The target was a gas vesicle protein from Enterobacterales, with the sequence: METEREVTAATPTISTQDSALSHLVSCANLGASMVVTLVVGGQVVAGELVSGKEYALSTAQAIRSVAGDEDIKNPIATFFDQLAEDYRVDDEHEIPLNYLHIKDPSWMTGNGGWTSVKGTILRVHIAKVSGFSLGKAKNA

The starting binder was a nanobody (VHH), numbered sequentially along its chain: EVQLVESGGGLVQPGRSLTLSCAASGFISPGNPAGWYRQAPGKQRELVAAIFLGNTNYADSVKGRFTISRDNAKNSIYLQMNSLRPEDTALYYCAAEGYSNYPFYWGQGTQVTVSS

A model of the two together, with the target as the first chain:
Amino acid sequence: METEREVTAATPTISTQDSALSHLVSCANLGASMVVTLVVGGQVVAGELVSGKEYALSTAQAIRSVAGDEDIKNPIATFFDQLAEDYRVDDEHEIPLNYLHIKDPSWMTGNGGWTSVKGTILRVHIAKVSGFSLGKAKNA
Amino acid sequence: EVQLVESGGGLVQPGRSLTLSCAASGFISPGNPAGWYRQAPGKQRELVAAIFLGNTNYADSVKGRFTISRDNAKNSIYLQMNSLRPEDTALYYCAAEGYSNYPFYWGQGTQVTVSS
């Protein structure tokens, strides 16, 4: 369940999250994904909305795969395992609706093309998205 | 309020096919998400297939073998399961969104057992 009180207690009650985008994000958290284009921080990014579970598990796996100090890596990877549990699908669990996740994000370049980043999932605060559309724009 | 009733489960041999059906007793918007999930003993419920605005998503383990479809005239969602394997053994749940304010309804599940 999405609540408007995600904004801190001393702030206005006006929601800063687009309800249509929040709905699409909720669908993606349940596995019904689609490609979107977002306007975030003055940039345009497109990609496949995926679940927070996929983001969290992918991130935990990536951390465990990298060479390094296990005493540092393991607590960080475990945090993302725990985050994945926030996104589990069951009858009584309410999945958080404050972040969205874009798989294999593509960033619009100054010439109207795209620069893609594969193998990653971008995590974006829903309230920071200033616009969105379904699909990915093609060059005119 | 929407009630979802799954049917079509059963005991089948490996390599065989099975069609699951999910009949809804209330309004399901044709554009809203619907899907099939499964839960094997001791495991978390996992996505099998979803359909939303004509787009389909499948778990990697079932791609090429399973097909989700939707018949809006019959208010029903289907899962065609081909080339069944013992690993597909699970309780299969239908899920769909109603038309207002986002409740995601679940069925009671239908058991699929793949065994020789």

All structures and effects were computed by structure prediction, and none was measured in a laboratory.

With Phe104Tyr in the binder's CDR3, predicted binding held steady. Both rings rested against target Leu30, and the added hydroxyl found no hydrogen-bond partner on the target. The starting design remained the incumbent, the best design so far.

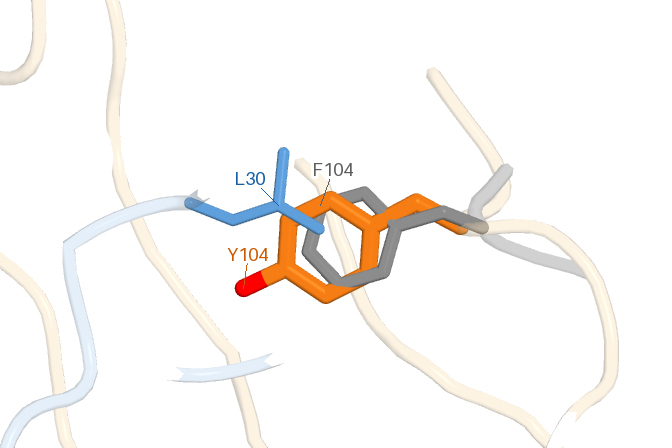
Phe104Tyr beside target Leu30, with the old side chain in gray, the new one in orange and the target in blue. Dashes in these pictures mark polar contacts in a single prediction; a bond that most other predictions lack is treated as absent in the text.

The CDR1 swap Pro33Ala was predicted to give a better binder. Proline had touched target Cys27 and Ala32, whereas alanine kept only Cys27. Elsewhere, binder Tyr37 gained packing against target Leu30, and binder Glu97 against target His23. Removing the rigid proline ring may have let the binder settle more closely on this helix. The mutant became the incumbent.

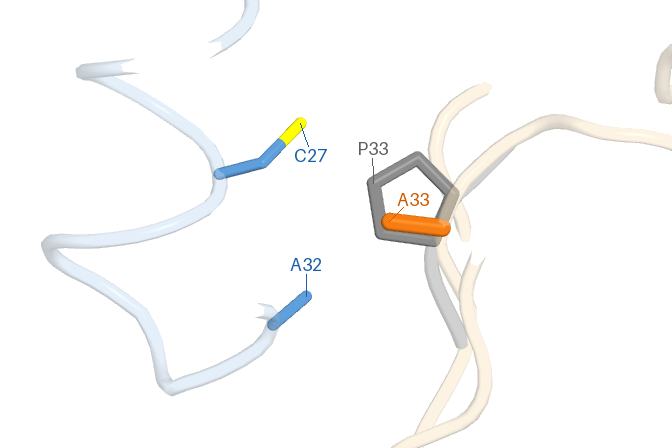
Pro33Ala with target Cys27 and Ala32.

Against the target, Asn55Gln in CDR2 made for an essentially unchanged binder in the prediction. Asparagine had hydrogen-bonded to the backbone of target Ser33, while the longer glutamine only grazed Ser33 and Met34. That bond apparently contributed little, and the swap was not kept.

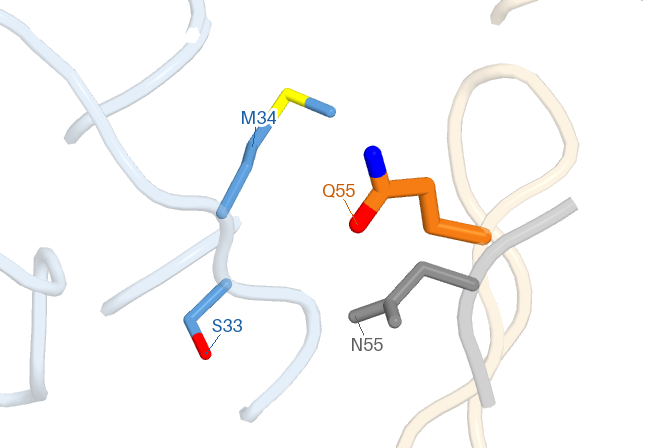
Asn55Gln with target Ser33 and Met34.

Put simply, Phe104Tyr, now added to Pro33Ala, was predicted to make the binder stick more tightly. Tyrosine kept the contact with target Leu30, reached Val89 and Ile95, and hydrogen-bonded to the backbone of Ser26 and Leu30. Hydrogen bonds also formed from the backbone of binder Gly31 to target His23 and from binder Glu97 to target Ser26, while those from binder Gln44 and Asn57 to target Lys53 and Ser33 disappeared. Because the same swap had been neutral with Pro33, its benefit appeared to depend on Ala33. Pro33Ala+Phe104Tyr became the incumbent.

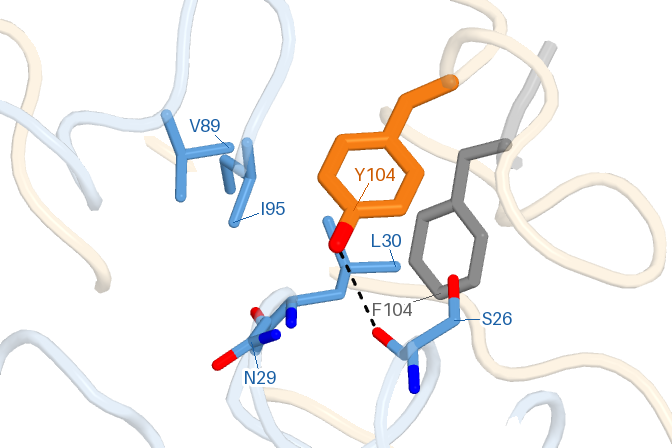
Phe104Tyr with target Ser26, Asn29, Leu30, Val89 and Ile95.

With Phe52Asp in CDR2, predicted binding weakened sharply. Phenylalanine had covered a hydrophobic patch formed by target Leu24, Cys27, Ala32 and Met34, and the mutant could not be placed reliably on the target. A short, charged side chain was probably a poor substitute for a ring on this nonpolar surface. The incumbent stayed.

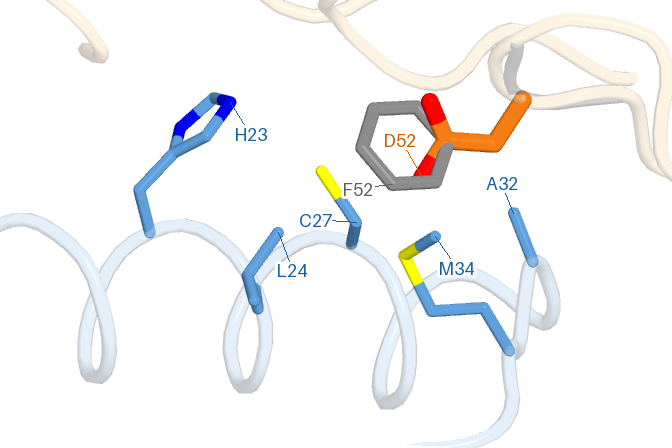
Phe52Asp laid onto the incumbent's pose, with target His23, Leu24, Cys27, Ala32 and Met34.

The CDR3 swap Asn101Leu was predicted to give a much worse binder. Asparagine had lain against target Leu97, and leucine added contacts with Ser22 and His23. However, binder Glu97 lost its hydrogen bond to target His23, binder Tyr99 left the same histidine, and binder Leu47 left target Gly31. The new packing may have come at the expense of the surrounding interface, and the swap was dropped.

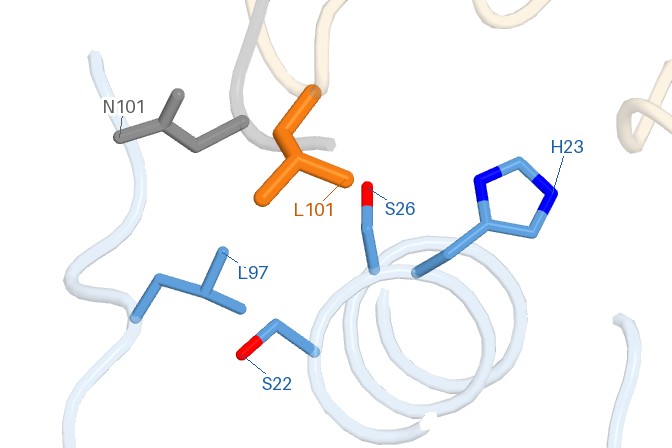
Asn101Leu with target Ser22, His23, Ser26 and Leu97.

Against the target, Ala95Leu at the base of CDR3 made for a worse predicted binder. Alanine had only brushed target Leu30, and leucine did no more than brush Leu30 and Val89. Binder Glu97 gained contact with target Leu30 but lost its bond to His23 and its packing against Ser26, and binder Tyr99 also lost His23. The extra bulk seemed to disturb its neighbors without filling a useful space, so Ala95 was retained.

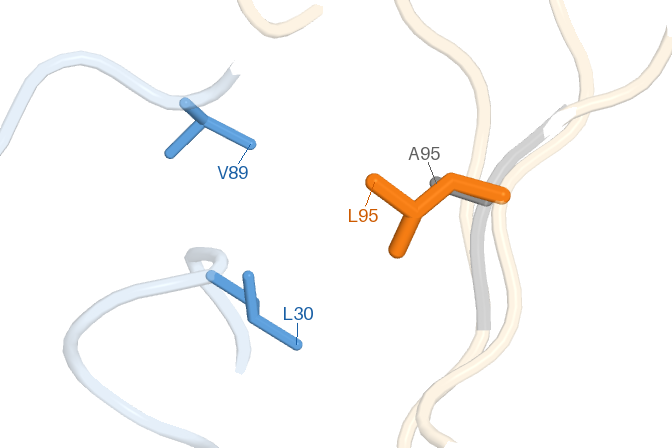
Ala95Leu with target Leu30 and Val89.

Put simply, Asn32Met in CDR1 was expected to leave the binder sticking much as before. Asparagine had made only glancing contact with target His23, and methionine found no lasting partner. Binder Asn101 lost its contact with target Leu97 at no evident cost. The incumbent was unchanged.

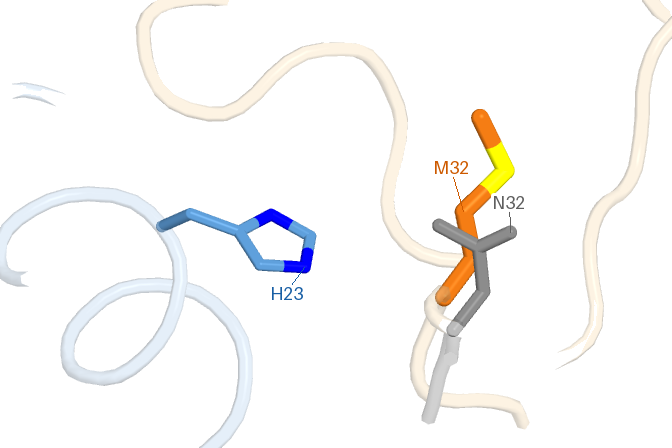
Asn32Met with target His23.

With Phe52Ala, predicted binding fell steeply. As with aspartate, no reliable arrangement of the complex emerged. Alanine introduced no charge, so the likely cause common to both mutants was loss of the large ring that had spanned target Leu24, Cys27, Ala32 and Met34. Binder Phe52 was kept.

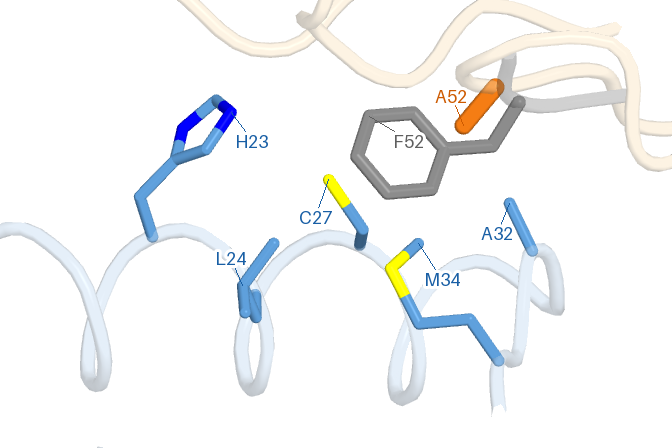
Phe52Ala with target His23, Leu24, Cys27, Ala32 and Met34.

The CDR3 swap Glu97Thr was predicted to give a much better binder. Glutamate had hydrogen-bonded to target His23 and Ser26 and lain against Ser26 and Cys27. Threonine gave up those bonds and nestled against Cys27 and Leu30. Further along the loop, binder Tyr102 gained a hydrogen bond to target Asn29 and packing against Ile95 and Leu97, while binder Tyr99 lost target His23. A compact, neutral side chain plausibly suited this largely nonpolar part of the helix better than a carboxylate, which is costly to shield from water. Pro33Ala+Glu97Thr+Phe104Tyr became the incumbent.

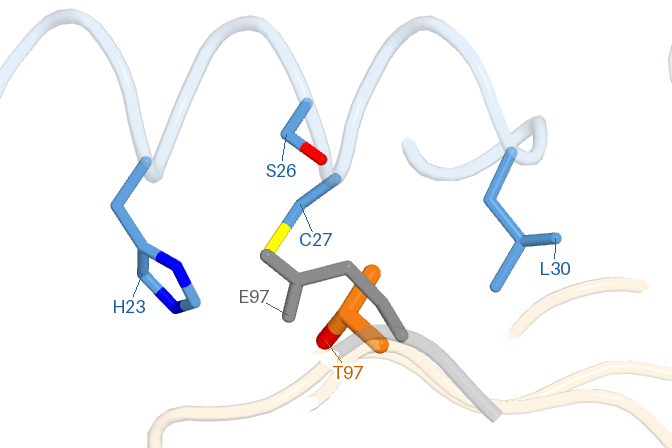
Glu97Thr with target His23, Ser26, Cys27 and Leu30.

Against the target, Asn101His made for a binder of about the same predicted strength. Histidine preserved the backbone hydrogen bond to target Ser26 and the contact with Leu97, and traded packing against Ser26 for Ser22 and His23. Binder Tyr102 shifted from target Asn29, Ile95 and Leu97 to bond with the backbone of His93 and Glu94. Leucine at binder position 101 had touched the same residues as histidine, albeit in an earlier incumbent, so that packing alone did not explain their different outcomes. The swap was not carried forward.

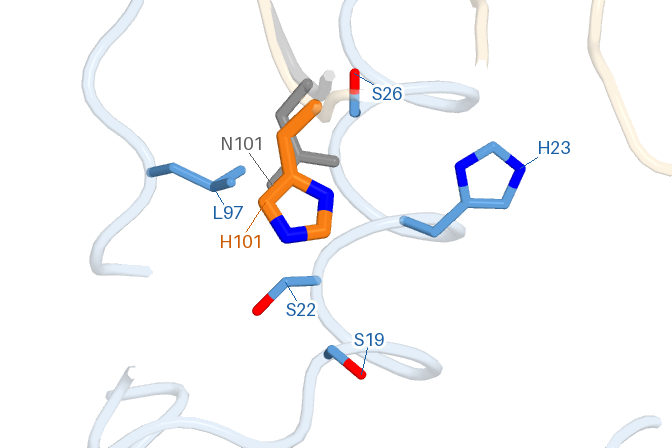
Asn101His with target Ser19, Ser22, His23, Ser26 and Leu97.

Put simply, Gly98Leu in CDR3 left the modelled grip on the target about as it was. Glycine had skimmed target His23, whereas leucine bonded to it through the binder's backbone. Binder Asn101 lost its packing against target Ser26, and binder Tyr102 lost target Asn29 and Ile95. Gains and losses may have cancelled, and the incumbent stood.

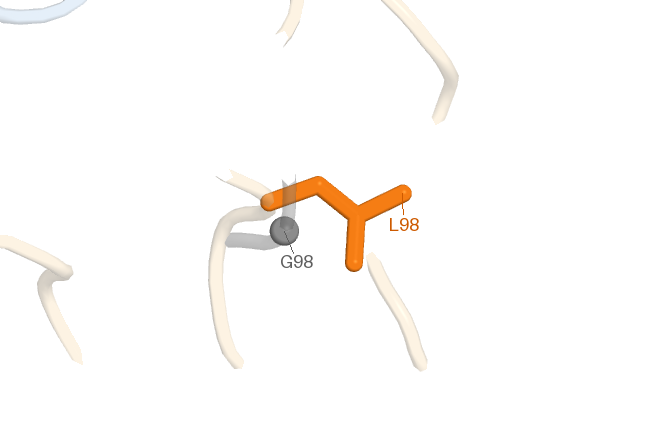
Gly98Leu, with no target residue near enough to be drawn.

With Tyr102His in CDR3, predicted binding weakened. Tyrosine had bonded to target Asn29 and lain across Glu94, Ile95 and Leu97, but histidine held no stable contact. Neighboring binder Asn101 also let go of target Ser26 and Leu97. New packing of binder Tyr99 against target His23 and binder Tyr104 against target Ser26 apparently did not compensate, and the swap was rejected.

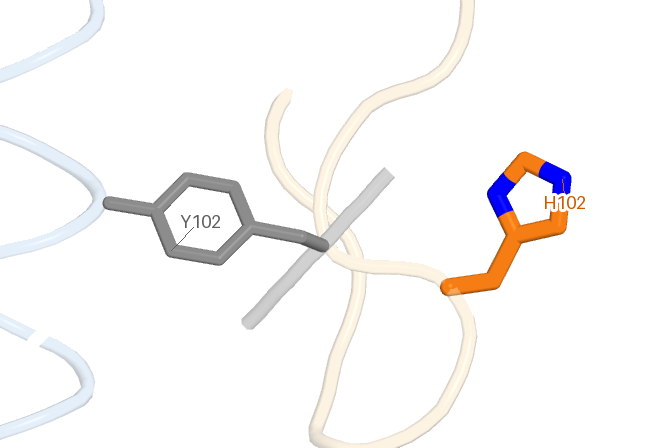
Tyr102His, with the old binder laid onto the new pose and no target residue near enough to be drawn.

The CDR2 swap Ala50Ser was predicted to give a far worse binder. Alanine had sat against target Gly31, and serine instead hydrogen-bonded to that residue's backbone. Meanwhile, binder Asn101 lost target Ser26 and Leu97. A hydroxyl in this close contact may have shifted the binder, although the contacts did not clearly explain so large a loss. Ala50 was retained.

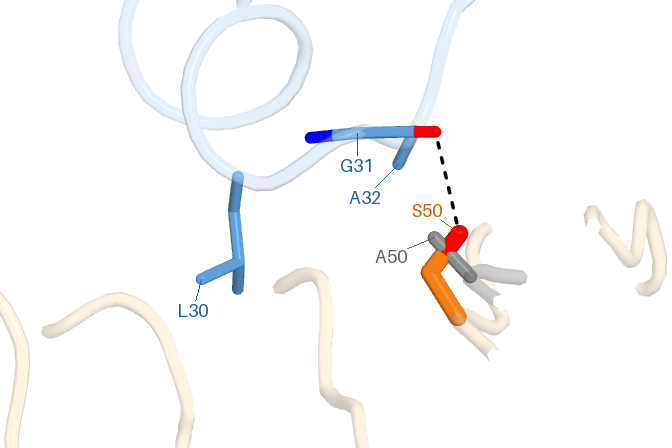
Ala50Ser with target Leu30, Gly31 and Ala32.

Against the target, Tyr102Thr made for an essentially unchanged predicted binder. Like histidine, threonine lost the tyrosine's contacts with target Asn29, Glu94, Ile95 and Leu97, so their loss alone could not explain the histidine result. Binder Asn101 again released target Ser26 but this time kept Leu97, a difference of uncertain importance. The incumbent stayed.

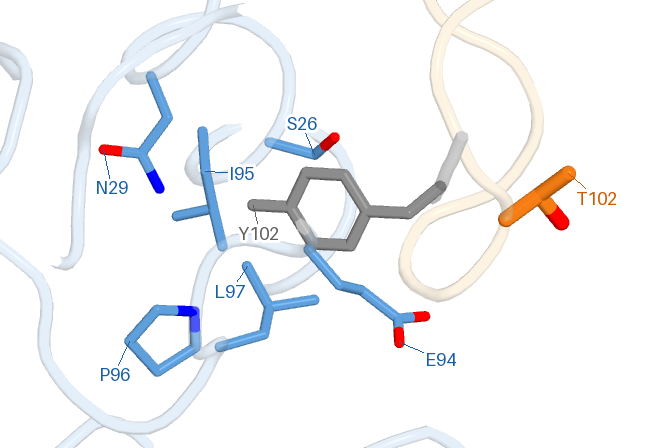
Tyr102Thr with target Ser26, Asn29, Glu94, Ile95, Pro96 and Leu97.

The best design overall was Pro33Ala+Glu97Thr+Phe104Tyr, which had a confidently modelled interface and was predicted to bind far better than the starting nanobody. Its sequence was: EVQLVESGGGLVQPGRSLTLSCAASGFISPGNAAGWYRQAPGKQRELVAAIFLGNTNYADSVKGRFTISRDNAKNSIYLQMNSLRPEDTALYYCAATGYSNYPYYWGQGTQVTVSS

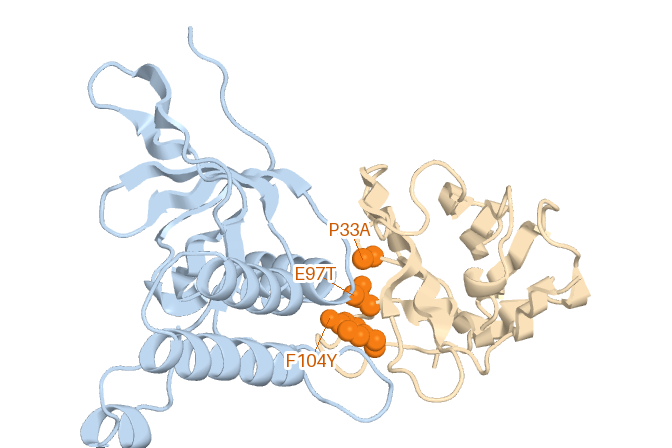
The final complex, with the target in pale blue, the binder in pale orange and the side chains changed by Pro33Ala+Glu97Thr+Phe104Tyr as orange spheres.

Taken together, the predictions favored close, largely nonpolar packing along the target from Leu24 to Met34. On the binder, this meant a large hydrophobic ring at position 52, a small neutral threonine at 97 against target Cys27 and Leu30, and alanine at 33 paired with tyrosine at 104, which bridged the helix and the loop carrying target Val89 and Ile95. The binder's framework completed the interface, with Tyr37 on target Leu30 and Val89, Trp106 on target Val89 to Asp91, and Arg45 in a salt bridge with target Asp91, although no swap tested these residues.

The predictions disfavored replacing binder Phe52 with a small or acidic residue, as well as serine at 50, leucine at 95 or 101, and histidine at 102. They tolerated the swaps tried at binder positions 32, 55 and 98, along with histidine at 101 and threonine at 102. A side chain's fit appeared to matter more than its own hydrogen bonds, since Ala50Ser gained one and fared far worse, whereas Glu97Thr gave them up and fared far better.